# A nanobody against a bacterial thioesterase domain-containing protein

The surface this nanobody covers, on a bacterial thioesterase domain-containing protein, runs from a helix across neighbouring strands and loops. It mixes exposed hydrophobic side chains with acidic and basic ones.

Target sequence: MAIWTQTPNLEQMMEASKNTAVHHMGIEYLEVGDDYVKGRMPVDERTVQPFGILHGGASVVLAETLGSMAANCCLKDPNTVAVGLDINANHIRPVTNGWVYGTATALHIGSATQVWEIRLENEQGKTTCISRLTMAVTKRP

Starting nanobody: QVQLQESGGGLVQPGGSLRLSCAASGSISSFSFMGWYRQPPGKQREWVATIYESGRIIYADSVKGRFAISRDNAKNTVYLQMNDLKPEDTAVYYCNAYQKGKDSWGQGTQVTVSS

This is the structural model for those sequences.
Amino acid sequence: MAIWTQTPNLEQMMEASKNTAVHHMGIEYLEVGDDYVKGRMPVDERTVQPFGILHGGASVVLAETLGSMAANCCLKDPNTVAVGLDINANHIRPVTNGWVYGTATALHIGSATQVWEIRLENEQGKTTCISRLTMAVTKRP
Amino acid sequence: QVQLQESGGGLVQPGGSLRLSCAASGSISSFSFMGWYRQPPGKQREWVATIYESGRIIYADSVKGRFAISRDNAKNTVYLQMNDLKPEDTAVYYCNAYQKGKDSWGQGTQVTVSS
């Protein structure tokens, strides 16, 4: 069963990300399933920290981007928006090149809050970061 | 995993044109999207254009109006028509395809725009 109240559209999301931090870091949306969204982010000069490994903060940007976009496609009331409230991350495995791939899945979709898990993996499918994102559902301005 | 092979690169003068091809080892009609990236000398790989399964196309602002991506499902091939080429278009051009959980890249083809 699909969880979406508005099905995410890959093409529109990619177009909307142009000229934002999402695009500048090379973040791309890859896939929308019935209950998940996938994206990727390059590991290169845009996203590494001073010692040449993927910046933990960059992983968090990917996680929040995927979770926040997915959250806003699960709103029961069209007069509301989901805004980020809290995000945490555990950095499991370093990455020095290539791509990281993120998958956002819902843990809780309520009328006031939503909770999402975002798992990042390297090109070999090994977990690099586990993140939990809490979204507050508020009235649209 | 699908294999991708680019061709059509070469040396061209400013203002010239080239058409790149990306042949896939399997049917491209099942791909969620295919696209082109490029890596200029000494720089990171950057996105150029994407064509989605739906037929919708998006371009990087730097190539919009000059480049055209297209596909031929019968030939399992995606093309990049590059017109009005400029020295800053010099790069290795890579083909990318995404098919549910699988991310495939070609080996690249060199495009050099120089007098």

Numbering is sequential along each chain and follows no antibody scheme. All structures and binding effects here are inferred by computation, and none is measured. Each mutant changes the running best, which at first is the starting nanobody.

## 1. S32N, I58L and K102S

Do S32N, I58L and K102S give this binder better affinity than the starting design has? Yes, predicted affinity is better. In CDR2, I58 rests against target M14, whereas L58 also reaches target E15 on the same helix. N32 in CDR1 gains a glancing contact with target L30, and position 102 in CDR3 has no lasting contact either way. Leucine may fit the helix better, but no change is isolated, and all three carry forward.

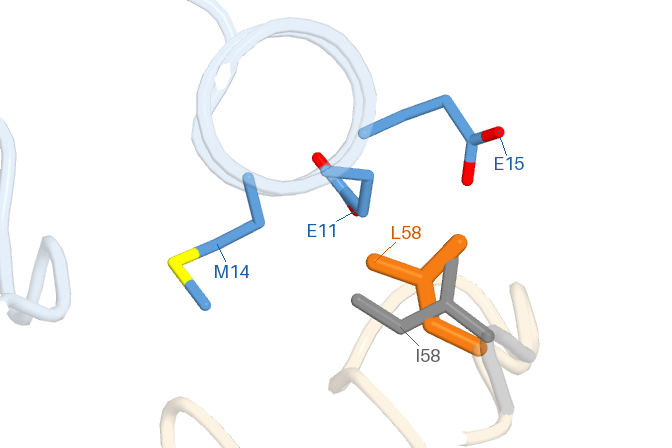
I58L beside target E11, M14 and E15, with the old side chain gray, the new one orange and target residues blue. These views use one predicted model apiece and draw its polar contacts as dashes; some don't hold up in repeat predictions, and the text doesn't count them.

## 2. R56G

So if I introduce R56G, does binding go down? No, it is predicted to go up. In CDR2, R56 lies against target E11, which glycine only grazes. Binder S54 loses its hydrogen bond to that glutamate, but binder L58 now meets it. Arginine looks a natural partner for an acid, yet removing it may let the leucine settle along the helix. This mutant becomes the running best.

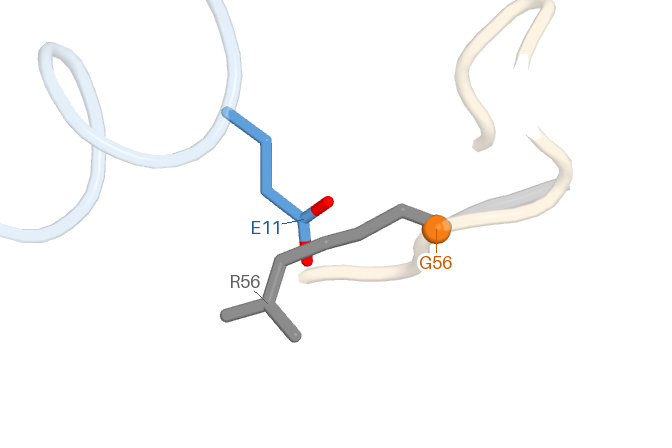
R56G beside target E11.

## 3. Q99K

Is this binder improved by Q99K? It appears not; predicted binding is about the same. Neither side chain at this CDR3 position makes steady contact with the target, so the added charge probably finds no partner. The change is not kept.

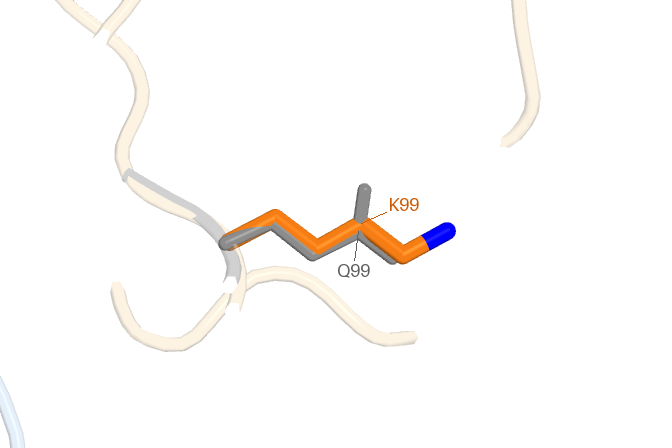
Q99K, with no target residue close enough to draw.

## 4. E53K

If E53K were made, would binding suffer? No, it is expected to hold steady. This CDR2 position has no lasting target contact with either charge, which may explain the indifference. Binder K100 gains contact with target E31, to no evident benefit, and the running best stays.

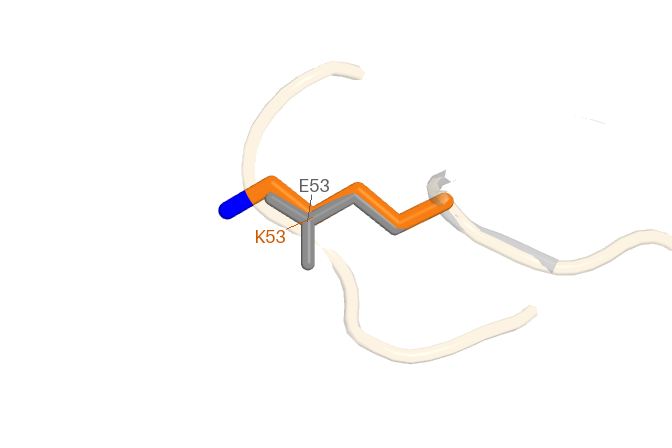
E53K, with no target residue near enough to show.

## 5. N32M, F33Q and D103R

Do N32M, F33Q and D103R bring about stronger binding than that of the running best? No, predicted binding weakens greatly. In the running best's CDR1, N32 brushes the target and F33 covers target L30. In CDR3, D103 forms a salt bridge with target R40 and a hydrogen bond with target Y101. The mutant cannot be placed reliably. Setting arginine opposite arginine is a plausible cause, though the CDR1 changes may contribute.

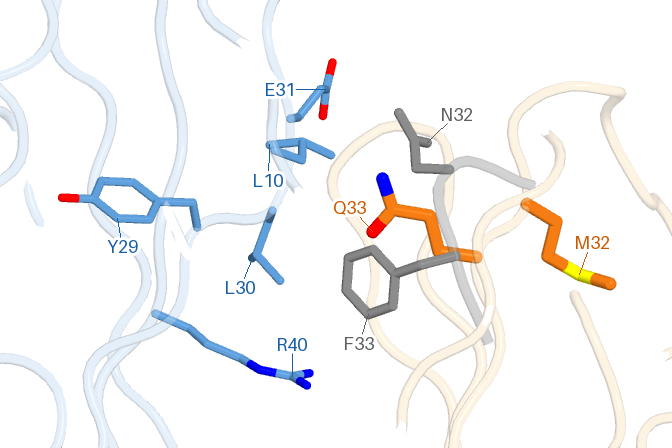
F33Q and N32M, laid onto the earlier design's pose, near target L10, L30, E31 and R40.

## 6. Y52G, S54A and Y59W

Do Y52G, S54A and Y59W give better affinity than the running best has? No, computed affinity is far poorer. Before these CDR2 changes, Y52 lies across target L10 and E11, S54 skims target E11, and Y59 makes a backbone hydrogen bond to target K18. No dependable binding position emerges afterwards. Losing the ring at 52 may leave a gap against the helix, but that change is not tested alone.

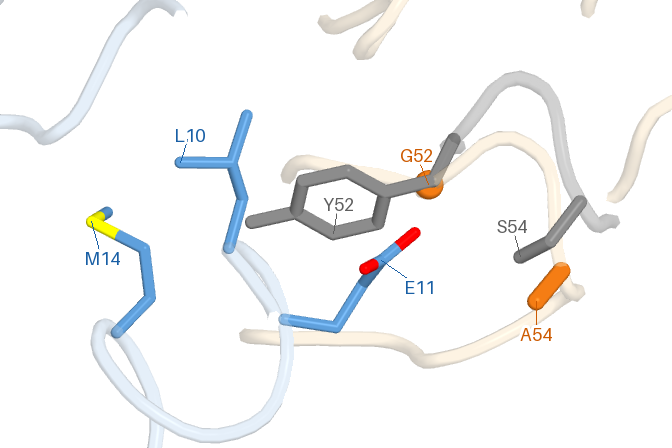
Y52G and S54A near target L10, E11 and M14.

## 7. G56Y, N96W and D103W

If I introduce G56Y, N96W and D103W, does binding go down? Yes, it drops sharply in the prediction. Beforehand, binder G56 grazes target E11, while N96 and D103 in CDR3 hold target R40 by a hydrogen bond and a salt bridge. The mutant's placement is uncertain. Tryptophans lack the side-chain oxygens that suit this arginine, and three large rings may also crowd the interface.

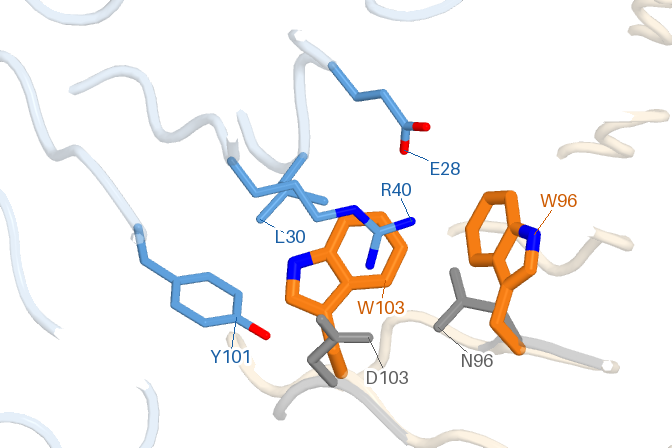
D103W and N96W, laid onto the earlier design's pose, near target E28, L30, R40 and Y101.

## 8. Y98T

Is this binder improved by Y98T? It appears not; modelled binding worsens greatly. Y98 in CDR3 lies over target L30 and E31 and hydrogen-bonds to the glutamate. With threonine, no convincing complex forms. Threonine keeps a hydroxyl but is probably too short to supply either the ring's coverage or its reach.

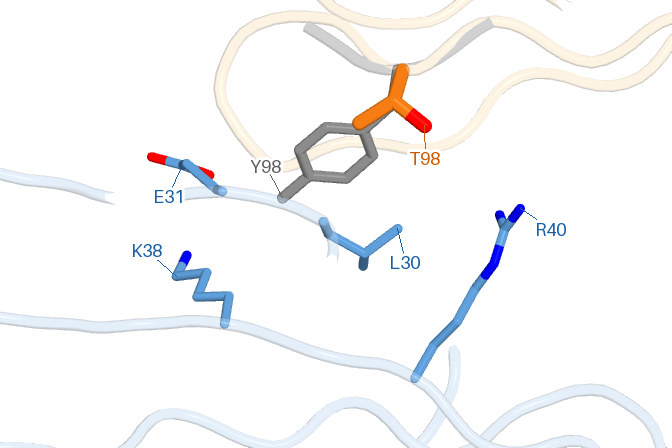
Y98T, laid onto the earlier design's pose, near target L30, E31, K38 and R40.

## 9. L58F, Y98F and G101Y

If L58F, Y98F and G101Y were made, would binding suffer? Yes, predicted binding would suffer badly. Binder L58 lines the target helix, while Y98 and the backbone of G101, both in CDR3, hydrogen-bond to target E31. The mutant's contacts cannot be assigned with confidence. The missing hydroxyl at 98, lost flexibility at 101 and added bulk at 58 could each matter.

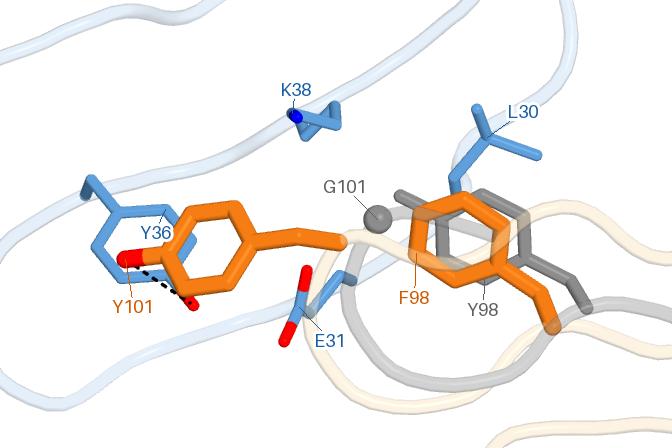
Y98F and G101Y near target L30, E31, Y36 and K38.

## 10. D103Y

Does D103Y bring about stronger binding? No, computed binding is much weaker. Binder D103 pairs with target R40 and both touches and hydrogen-bonds to target Y101, whereas the mutant has no reliable position on the target. Since this change stands alone, it suggests that the site favors a compact acid over a large neutral ring.

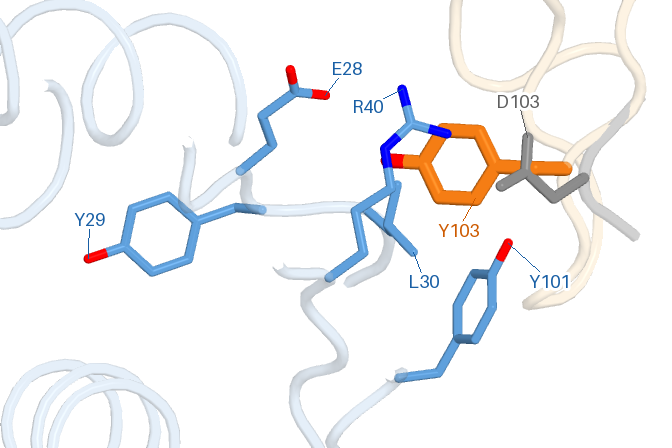
D103Y, laid onto the earlier design's pose, near target E28, L30, R40 and Y101.

## 11. F33W, Y98D and K100N

Do F33W, Y98D and K100N give this binder better affinity? No, expected affinity is far poorer. Binder F33 and Y98 share target L30 in the running best, and binder K100 lightly touches target E31. How the mutant would sit is unclear. Aspartate at 98 removes the ring and may repel target E31, although the other changes could add to the loss.

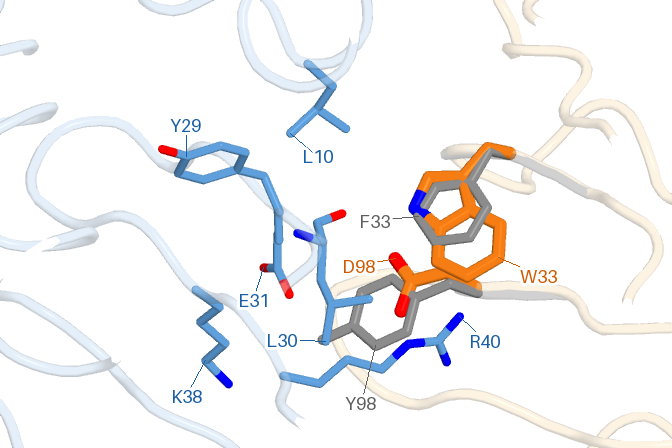
F33W and Y98D, laid onto the earlier design's pose, near target L10, L30, E31 and R40.

## 12. L58F

So if I introduce L58F alone, does binding go down? Yes, predicted binding drops steeply. Binder L58 nestles among target E11, M14 and E15, while phenylalanine keeps the glutamates and loses the methionine. Target K18 also loses its contact with binder W47, its hydrogen bond with binder Y59 and its salt bridge with binder D61. The rigid ring seems to dislodge this side of the interface.

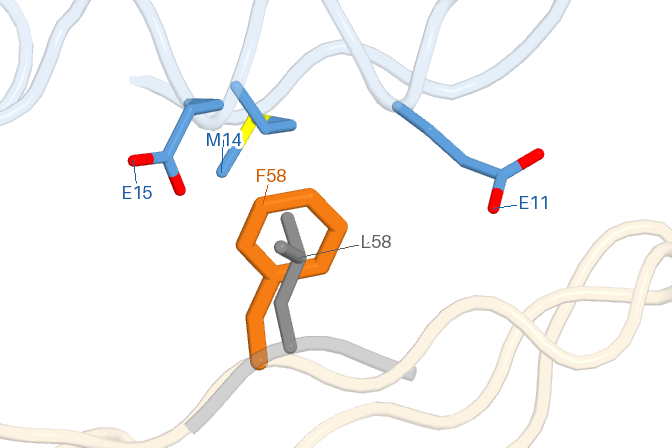
L58F beside target E11, M14 and E15.

## 13. Y52F, L58T and S102K

Is this binder improved by Y52F, L58T and S102K? It appears not; modelled binding is far worse. Binder F52 keeps target L10 and E11 and adds M14, and binder position 102 still has no steady partner. Binder T58, however, loses target M14 and only skims E11 and E15. The smaller, more polar side chain at 58 is a likely cause, though it is not isolated.

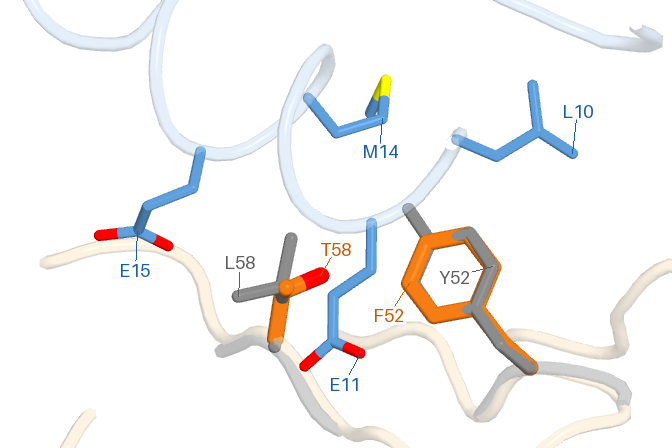
Y52F and L58T near target L10, E11, M14 and E15.

## 14. G56V, L58S and Y59D

If G56V, L58S and Y59D were made, would binding suffer? Yes, it is predicted to suffer. Binder V56 meets target E11 more fully than glycine does, and binder S54 regains its hydrogen bond there. But serine at 58 trades leucine's close fit for faint contact with target E15 and K18. Binder D59 keeps the backbone bond to that lysine, while binder D61 loses its salt bridge. The losses apparently outweigh the gains.

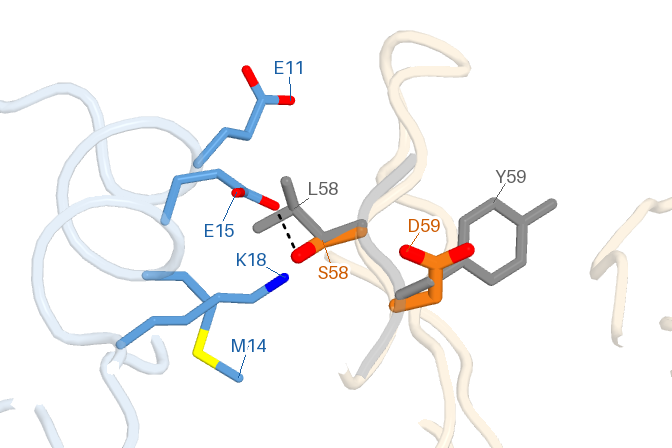
L58S and Y59D near target E11, M14, E15 and K18.

## 15. F33L

Does F33L bring about stronger binding? No, predicted binding roughly matches the running best. Leucine covers target L30 as phenylalanine does, suggesting that this hydrophobic contact needs no aromatic ring. Binder K100 gains contact with target E31, while binder G101 loses its backbone bond there. The change is not kept.

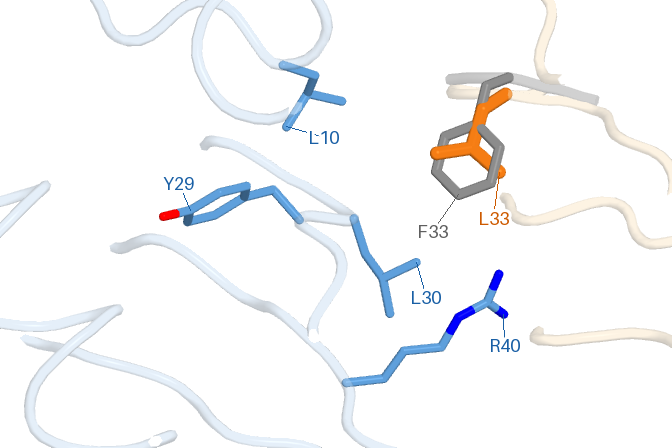
F33L near target L10, Y29, L30 and R40.

## 16. N32F, F33Y and G56F

Do N32F, F33Y and G56F give better affinity than the running best has? No, computed affinity is much poorer. Binder N32 and G56 touch the target only lightly beforehand, and binder F33 rests on target L30. All three positions grow, so crowding is possible, but without a trustworthy placement the contacts cannot settle the cause.

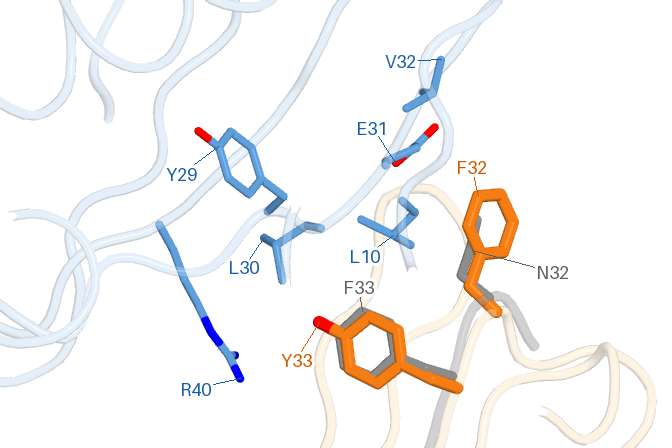
F33Y and N32F near target L10, L30, E31 and R40.

## The best design and what the target favors

The best design overall is mutant 2, carrying S32N, R56G, I58L and K102S. It is predicted to bind better than the start, with a confidently modelled interface.

Final nanobody: QVQLQESGGGLVQPGGSLRLSCAASGSISSFNFMGWYRQPPGKQREWVATIYESGGILYADSVKGRFAISRDNAKNTVYLQMNDLKPEDTAVYYCNAYQKGSDSWGQGTQVTVSS

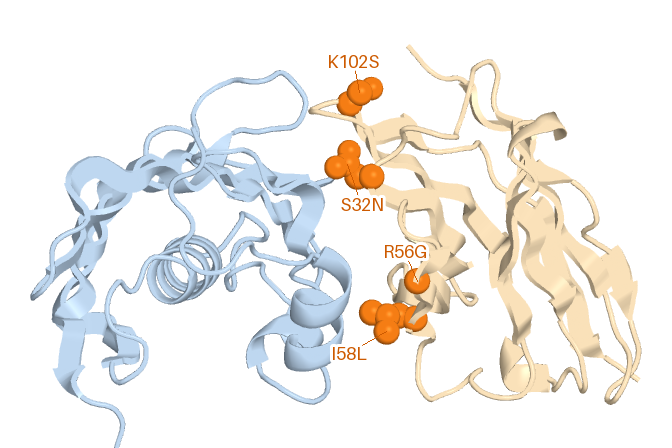
The whole final complex, with the target pale blue, the binder pale orange and side chains that differ from the start as orange spheres.

Along the target helix, the predictions favor leucine at binder position 58, fitted against target E11, M14 and E15. Phenylalanine there fares badly, and mutants containing threonine or serine also lose ground. Glycine is preferred to arginine at binder position 56, and the best design keeps a ring at 52 over target L10 and E11.

On the strands, they favor tyrosine at binder position 98 for target L30 and E31, and aspartate at binder position 103 for target R40 and Y101. Binder N96 also holds that arginine, and either phenylalanine or leucine at binder position 33 serves to cover target L30. Binder framework residues Y37, Q44, R45, W47, D61 and W105 extend the interface, though no mutant changes them.

The predictions give no reward for positive charge at binder positions 53 and 99, which lack steady target contact. They argue against adding several bulky side chains at once and, most directly, against shrinking binder Y98 to threonine or replacing binder L58 or D103 with an aromatic ring.